The target was a protein from the Parcubacteria group that contains a tRNA ligase phosphodiesterase domain, and the sequence used may be just one domain of it.

Target sequence: MLESPKPETRQEKMEGYLAAVLDEESKALLRAQFPPKHSQEFYHHMTIAFRPSKEQYEKYAGNLDGELELNIVGYAEDDRGQAVIVETPLSENSDPHITLSCAKGTSPVYSNELIKNAKAAGTVKPVNLKIRAKVKFASFKK

The starting design, a 90-residue minibinder: QELELIFSRNLSLSEQAELVLAEYKRRLRAAGIDPDEVVPLDEIVEAASQSREALVEFYEGAPVYLKNGRVVAMRGGRLRFLEEEEEESQ

Predicted complex (target, then binder):
Amino acid sequence: MLESPKPETRQEKMEGYLAAVLDEESKALLRAQFPPKHSQEFYHHMTIAFRPSKEQYEKYAGNLDGELELNIVGYAEDDRGQAVIVETPLSENSDPHITLSCAKGTSPVYSNELIKNAKAAGTVKPVNLKIRAKVKFASFKK
Amino acid sequence: QELELIFSRNLSLSEQAELVLAEYKRRLRAAGIDPDEVVPLDEIVEAASQSREALVEFYEGAPVYLKNGRVVAMRGGRLRFLEEEEEESQ
Repeated sequence: MLESPKPETRQEKMEGYLAAVLDEESKALLRAQFPPKHSQEFYHHMTIAFRPSKEQYEKYAGNLDGELELNIVGYAEDDRGQAVIVETPLSENSDPHITLSCAKGTSPVYSNELIKNAKAAGTVKPVNLKIRAKVKFASFKK
Repeated sequence: QELELIFSRNLSLSEQAELVLAEYKRRLRAAGIDPDEVVPLDEIVEAASQSREALVEFYEGAPVYLKNGRVVAMRGGRLRFLEEEEEESQ
């Protein structure tokens, strides 16, 4: 078979991820409003984009190093996790969120399922809370 | 093989992400690498769990950087040091 020497590169991706990282006051506010029910505490960030293309990076880069406000609009919990729901255009995730705590043996990736289940069951608690974060790029290269 | 098992359509995205994390840790340990030397693998996998596409993209070859400066990736279903692949491709 001849090589398929397509010059097309898949969109060049940055090796890291973009996240909105909570400042300390916002972490404390969330922790006070929604005390941890599980032993693993996070209260740290909202993921924006994994391995962003250059275009995605530029879409969000206008917020780098600047403070931004996140609107918390919902809260979900169950026996495995706690998460808050963020209403924002600043995420590639279909359910932008911040993980608060997880039970032993549960990882923060569970929060996506928690939120989908809570929405489907109608058990999301409405919230109206504003918090502050900074957009950071967490490089896989240190 | 393992890719088919992890990414079975009978599993939720959360289940797939947890399997990816567990399998990556297992392979690191088999290669003599403490998973805690991959900073921060849990957060990387959480970020990748935005979609199945991102999770597959991570598992199928995204470079993962160790604290000692070495780089690994899953290549052809096996965990590889990328600098070793460079040398052997000559």

The site on the target spanned strands bearing Tyr17, His45 and Phe50, a helical stretch from Pro108 to Glu113, and loops holding Arg51, Asn93 and Phe140 to Lys142. The starting binder met it mostly through its third helix, flanked by its second and fourth. All structures and binding outcomes here came from computation, and none was measured.

## Round 1: Ala54

Glutamate in place of the binder's Ala54 was predicted to be unfavorable for binding. The alanine, in the fourth helix, had only grazed the target's Phe50, and with glutamate the complex had no reliable pose. A longer, charged side chain may have been a poor neighbor for that aromatic ring. The starting design remained the running best.

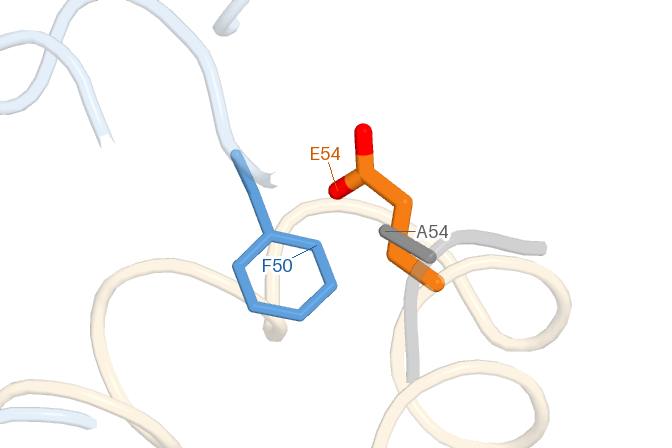
Glutamate in place of Ala54 near the target's Phe50, with the old side chain gray, the new one orange and target residues blue. In every panel, a dashed line is a polar contact in that particular model; a bond that most other predictions lack is treated as absent in the text.

## Round 2: Pro40

With aspartate in place of the binder's Pro40, the model indicated greatly improved binding. The proline, in the loop before the third helix, had made no lasting contact, whereas the aspartate formed a salt bridge with the target's Lys142. That pairing probably anchored the loop.

Elsewhere, the binder's Ser12 and Glu18 came to rest against the target's Lys116 and Tyr110, respectively. The gain came despite the binder's Glu43 losing its hydrogen bond to the target's Tyr17, and the binder's Glu15 approaching the target's like-charged Glu113. This design became the running best.

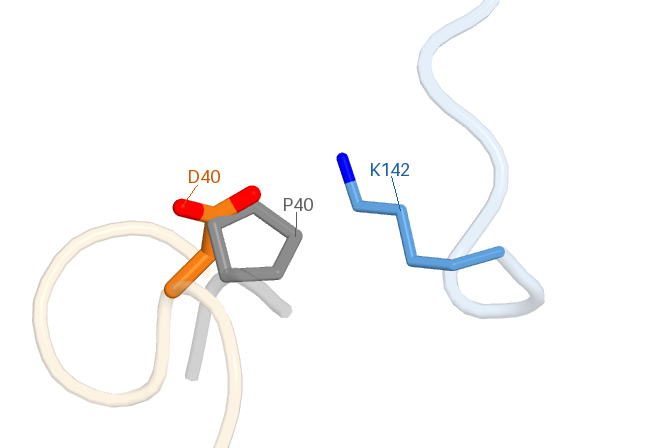
Aspartate in place of Pro40, with the target's Lys142.

## Round 3: Ser51

In this model, aspartate in place of the binder's Ser51 appeared to leave it far worse at binding. Neither residue held a steady target contact from this loop between the third and fourth helices. The binder's Glu46 lost a hydrogen bond to the target's Thr47, and the binder's Ser12 left the target's Lys116, but these changes did not clearly explain so large a drop. The swap was discarded.

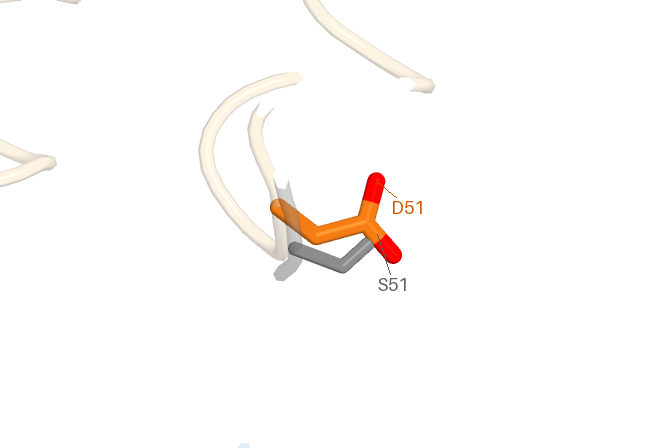
Aspartate in place of Ser51, with no target residue near enough to draw.

## Round 4: Ala47

For valine in place of the binder's Ala47, the predicted effect on binding was strongly unfavorable. The alanine, in the third helix, had nestled against the target's Tyr17 and Phe50, while the valine design could not be placed with confidence. Valine branches close to the backbone, which may have suited neither the helix nor this spot. Alanine stayed.

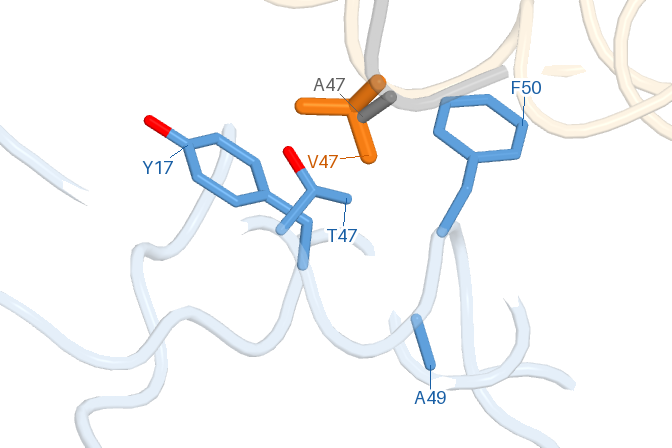
Valine in place of Ala47, with the target's Tyr17, Thr47, Ala49 and Phe50.

## Round 5: Ser49

Computationally, the binder carrying glycine in place of its Ser49 bound less well than the running best. The serine, in the third helix, had hydrogen-bonded to the target's Asn112, but glycine merely brushed the target's Val109. Several outlying contacts also went, including the binder's Asp42 against the target's Ser107. Losing a polar side chain and loosening the helix could both have contributed, and serine was retained.

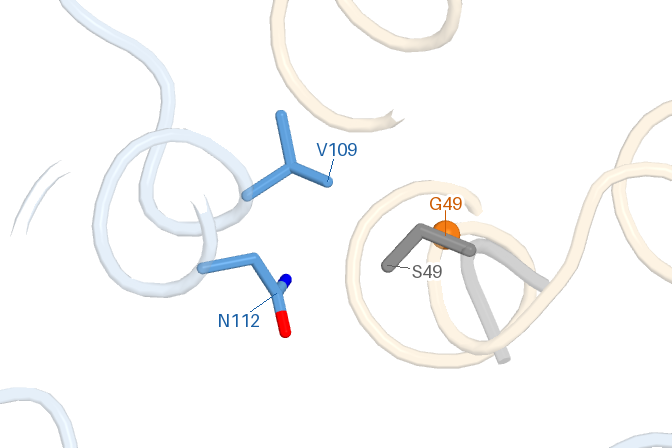
Glycine in place of Ser49, with the target's Val109 and Asn112.

## Round 6: Ala48

Phenylalanine in place of the binder's Ala48 was predicted to be very unfavorable for binding. The alanine had lain against the target's Phe50 from the third helix, and after the swap no dependable pose emerged. Aromatic rings often pack well together, but there was probably too little room here for another. The running best stood.

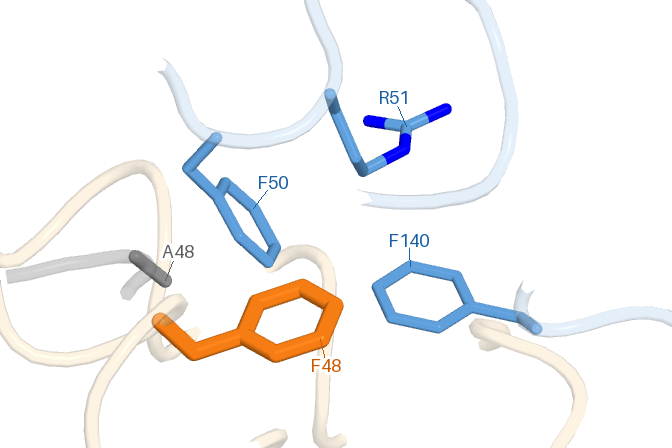
Phenylalanine in place of Ala48, with the target's Phe50, Arg51 and Phe140.

## Round 7: Leu79

The model's result for valine in place of the binder's Leu79 was severely impaired binding. This position, in the third strand, had no consistent target contact with either residue. The binder's Ala62 and Tyr65 gained contacts with the target's Phe140 and Lys142, respectively, while the binder's Glu18 lost its salt bridge to the target's Arg80 and its packing with Tyr110. A change within the binder's fold may have shifted how it sat, though the cause was uncertain. Leucine was kept.

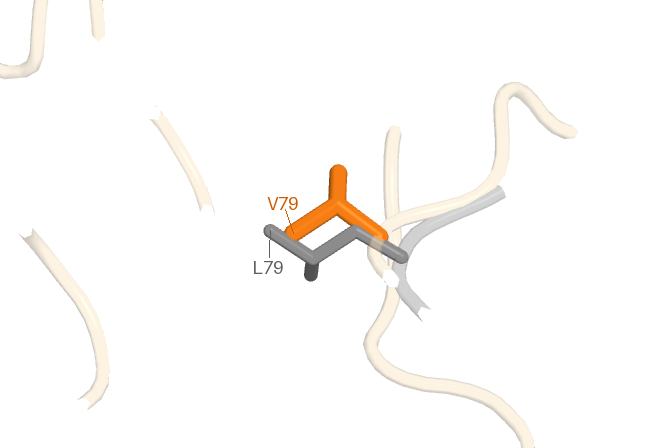
Valine in place of Leu79, with the old binder laid onto the new pose and no target residue close enough to draw.

## Round 8: Gln50

In this model, isoleucine in place of the binder's Gln50 appeared to make it better at binding. At the end of the third helix, the glutamine had hydrogen-bonded to the target's Asn93 and the backbone of Ile48 and Phe50. Isoleucine gave up those bonds, kept the packing against the target's Ala49, Glu92 and Asn93, and added packing against Phe50. The binder's Ile44 also settled onto that ring.

Burying a polar group costs it its bonds to water, so a nonpolar side chain may have been the better bargain here. The design became the running best even though the binder's Ser12, Glu18 and Glu46 each lost contact with a target partner.

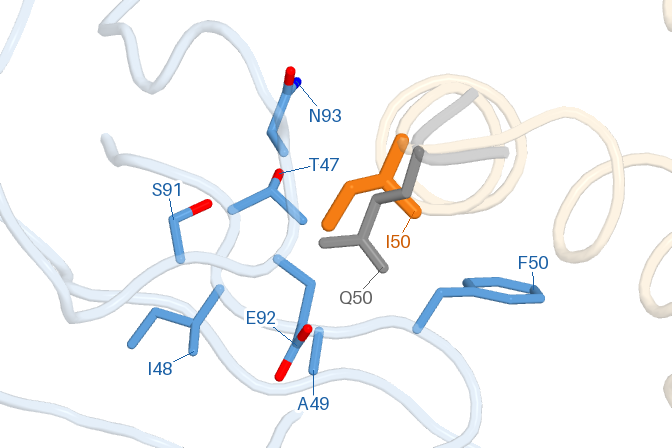
Isoleucine in place of Gln50, among target residues including Ile48, Ala49, Phe50, Glu92 and Asn93.

## Round 9: Phe58 and Ala62

For leucines in place of the binder's Phe58 and Ala62, the computed effect on binding was unfavorable. Phe58, in the fourth helix, had packed against the target's Phe50, and its replacement made no steady contact. In the following loop, Ala62 had only skimmed the target, whereas Leu62 pressed on the target's Phe50, Arg51 and Phe140. The binder's Pro63 also left the target's Glu15. The new packing apparently did not make up for the losses, though this round could not apportion the blame. Neither swap was kept.

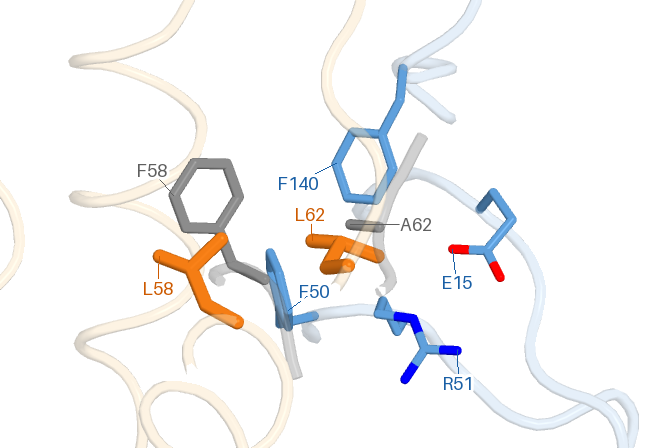
Leucines in place of Phe58 and Ala62, with the target's Glu15, Phe50, Arg51 and Phe140.

## Round 10: Asp40

Computationally, the binder carrying tryptophan in place of its Asp40 bound far less well than the running best. The loop's salt bridge to the target's Lys142 disappeared, and the ring lay against the target's His44 instead. Together with round 2, this suggested that the position needed negative charge more than added surface. Aspartate stayed.

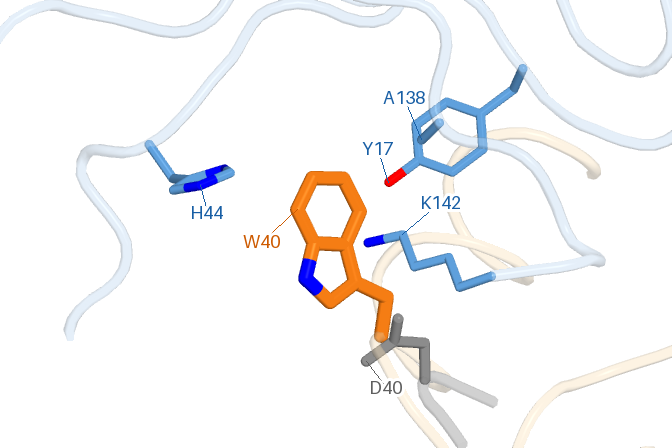
Tryptophan in place of Asp40, with the target's Tyr17, His44, Ala138 and Lys142.

## Round 11: Ile44

Tyrosine in place of the binder's Ile44 was predicted to be highly unfavorable for binding. From the third helix, isoleucine had touched both Phe50 and Phe140 of the target, but tyrosine reached only Phe140. The binder's Ala47 also came away from the target's Phe50, while the binder's Glu43 gained a hydrogen bond and packing with the target's Tyr17. The larger ring probably pried the helix off Phe50, and the swap was dropped.

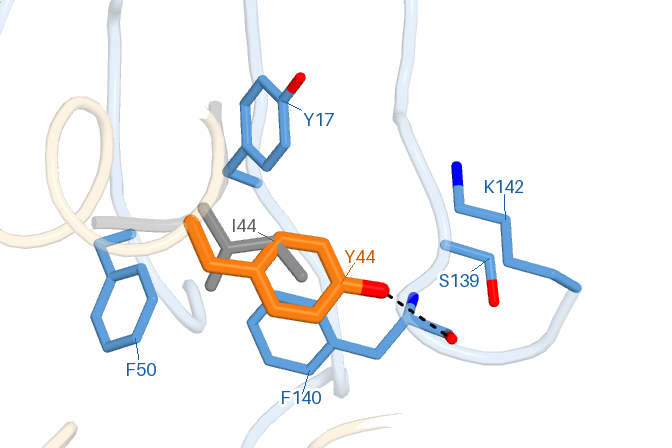
Tyrosine in place of Ile44, with target residues including Tyr17, Phe50 and Phe140.

## Round 12: Ala62

With leucine alone in place of the binder's Ala62, the model showed impaired binding. The alanine had lightly touched the target's Glu15, Arg51 and Phe140, and leucine packed more firmly on Phe140. However, the binder's Ile44 and Phe58 both lost the target's Phe50, and Pro63 again lost the target's Glu15. Extra bulk in this loop seemed to displace neighboring contacts, which could also have contributed in round 9. Alanine was retained.

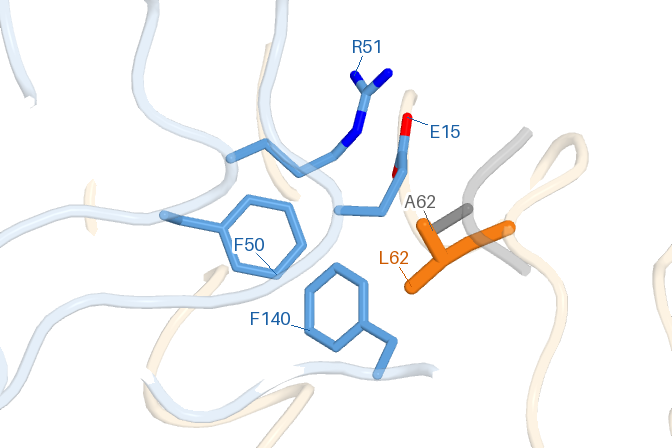
Leucine in place of Ala62, with the target's Glu15, Phe50, Arg51 and Phe140.

## Round 13: Ala17 and Ala47

In this model, aspartate in place of the binder's Ala17, together with phenylalanine in place of its Ala47, appeared to leave it worse at binding. In the second helix, Asp17 packed against the target's Val109, which alanine had only grazed. Phe47 kept the target's Tyr17 and reached His45 and Thr47, but lost Phe50. Either that loss or a charge beside the nonpolar valine could have been responsible. The pair was set aside.

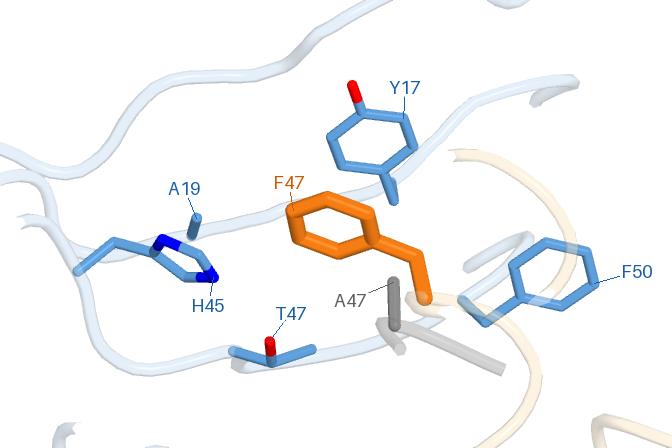
Phenylalanine in place of Ala47, with target residues including Tyr17, His45, Thr47 and Phe50.

## Round 14: Glu46 and Ala48

For aspartate in place of the binder's Glu46 and valine in place of its Ala48, the predicted effect was strongly unfavorable. In the third helix, Glu46 had lain along the target's Pro108 and Val109, and Ala48 against Phe50. The new design had no trustworthy pose. Crowding at position 48 would agree with round 6, but the shorter acid could also have been at fault, and both new residues favor helices less. Neither was carried forward.

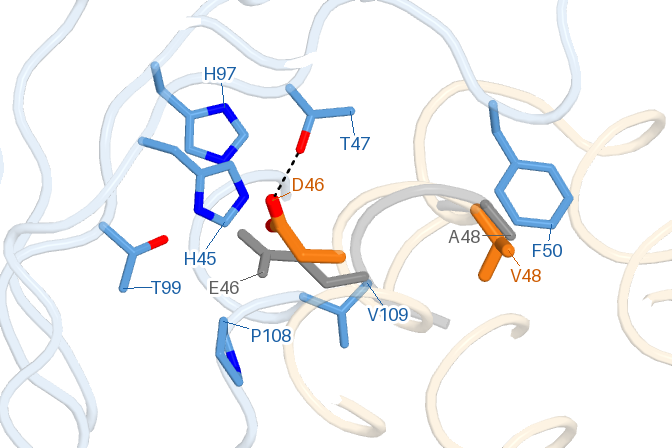
Aspartate in place of Glu46 and valine in place of Ala48, with target residues including Phe50, Pro108 and Val109.

## Round 15: Ala47

Computationally, the binder carrying valine in place of its Ala47, now alongside Ile50, bound much less well than the running best. This time there was a pose, in which valine kept alanine's contacts with the target's Tyr17 and Phe50 and added Thr47. The binder's Ile44, however, slipped off the target's Phe50. The branched side chain may have unsettled the helix, and alanine stayed.

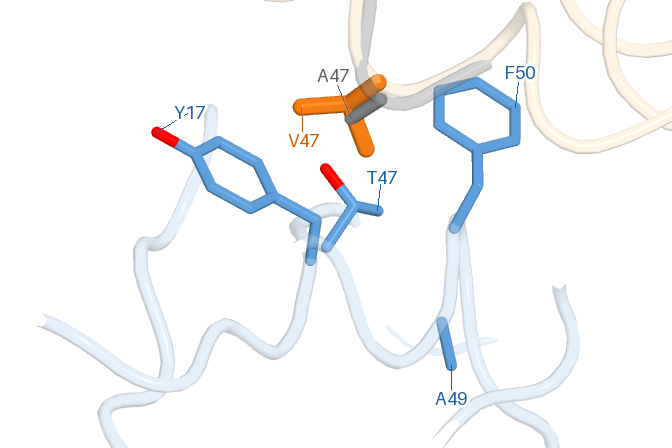
Valine in place of Ala47, beside the target's Tyr17, Thr47, Ala49 and Phe50.

## Round 16: Glu57 and Gly61

Aspartate in place of the binder's Glu57, with arginine in place of its Gly61, was predicted to be favorable for binding. Both lay in the fourth helix. Glu57 had formed salt bridges with the target's Lys13 and Arg51, while the shorter Asp57 paired only with Arg51 and also packed against it. Arg61 just brushed that arginine, where glycine had made no steady contact. A closer charge pair or a firmer helix without glycine might have helped, but neither swap was tested alone. Both entered the running best.

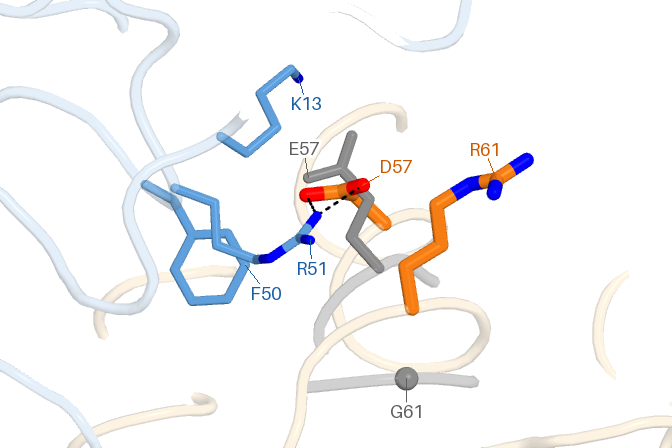
Aspartate in place of Glu57 and arginine in place of Gly61, with the target's Lys13, Phe50 and Arg51.

## Round 17: Glu43 and Ile50

With aspartate in place of the binder's Glu43 and leucine in place of its Ile50, modelled binding was essentially unaltered. Either acid at position 43, in the third helix, only skimmed the target's Tyr17. Isoleucine in the running best lay against the target's Thr47, Ala49 and Asn93, and leucine kept these while adding Phe50 and Glu92. Position 50 seemed to accept either aliphatic shape, although the paired swaps could have offset each other. The running best was unchanged.

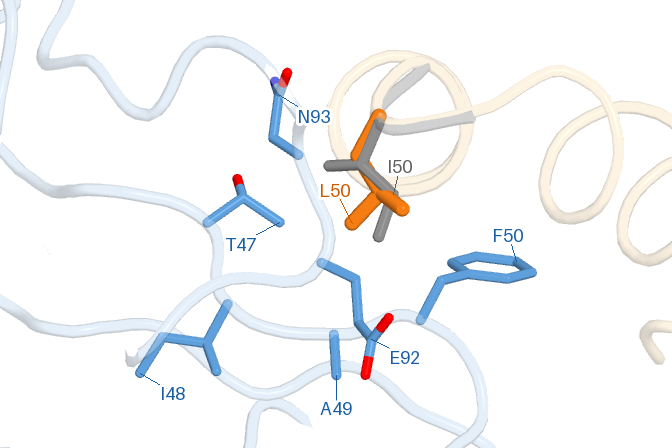
Leucine in place of Ile50, with target residues including Thr47, Ala49, Phe50, Glu92 and Asn93.

## Round 18: Ala47

In this model, valine in place of the binder's Ala47, now with Asp57 and Arg61 present, appeared to leave it far worse at binding. Valine again added the target's Thr47 to Tyr17 and Phe50, and the binder's Glu43 hydrogen-bonded to that tyrosine. No contact was lost, so the contacts did not explain the drop. The same verdict in three backgrounds nevertheless pointed to valine itself, and it was rejected.

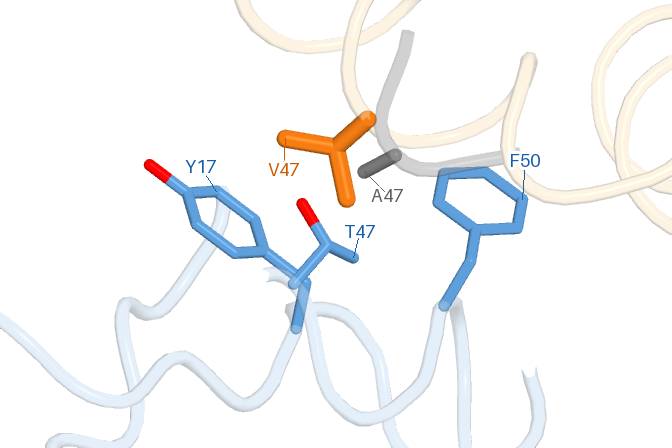
Valine in place of Ala47, with the target's Tyr17, Thr47 and Phe50.

## Round 19: Ser49

For asparagine in place of the binder's Ser49, the predicted effect on binding was about nil. Serine had packed on the target's Val109 and hydrogen-bonded to Asn112. Asparagine kept the packing, bonded to the backbone of Val109, and held Asn112 through a backbone hydrogen bond. Set beside the glycine result, this suggested that either small polar side chain could serve. Serine remained.

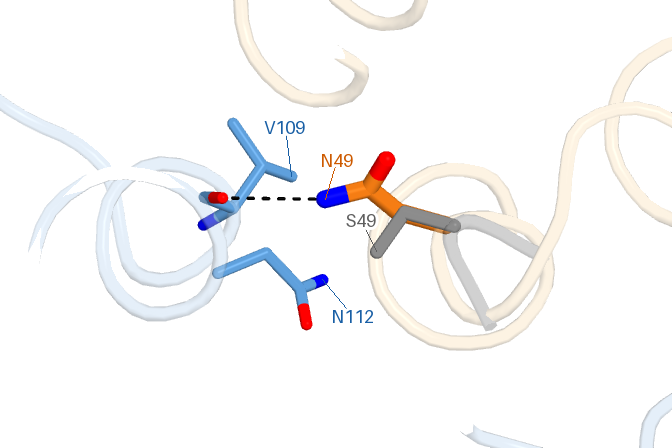
Asparagine in place of Ser49, with the target's Val109 and Asn112.

## The final design

The best design overall came from round 16 and carried Asp40, Ile50, Asp57 and Arg61. It was predicted to bind far better than the start, with a confidently modelled interface.

Final sequence: QELELIFSRNLSLSEQAELVLAEYKRRLRAAGIDPDEVVDLDEIVEAASISREALVDFYERAPVYLKNGRVVAMRGGRLRFLEEEEEESQ

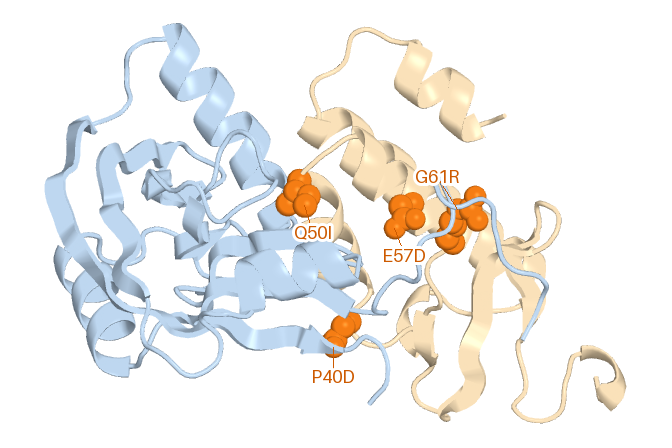
The whole final complex, with the target pale blue, the binder pale orange and side chains that differ from the start as orange spheres.

## What the target wanted

The predictions favored a close nonpolar fit around the target's Phe50, supplied by the binder's Ile44, Ala47, Ala48, Ala54 and Phe58, with Ile44 also reaching the target's Phe140 and Ala47 its Tyr17. They favored an aliphatic side chain at binder position 50, beside the target's Ala49 and Asn93, and a small polar one at 49, facing the target's Val109 and Asn112.

At the rim, the model preferred aspartate at binder position 40 for the target's Lys142, and Asp57 with Arg61, as a pair, near the target's Arg51. The binder's Glu46 against the target's Pro108 and Val109, Ser14 against its Glu113, and Tyr65 against its Phe140 and Lys141 also supported the final interface, though none was varied alone.

The predictions argued against enlarging the binder's alanines at 47, 48, 54 and 62, and against tyrosine at 44, tryptophan at 40 and glycine at 49. They also disfavored aspartate at 51 and valine at 79, although neither held a steady target contact. Added contacts often came with poorer predicted binding, so preserving the fit around the target's Phe50 was a better guide than adding bulk.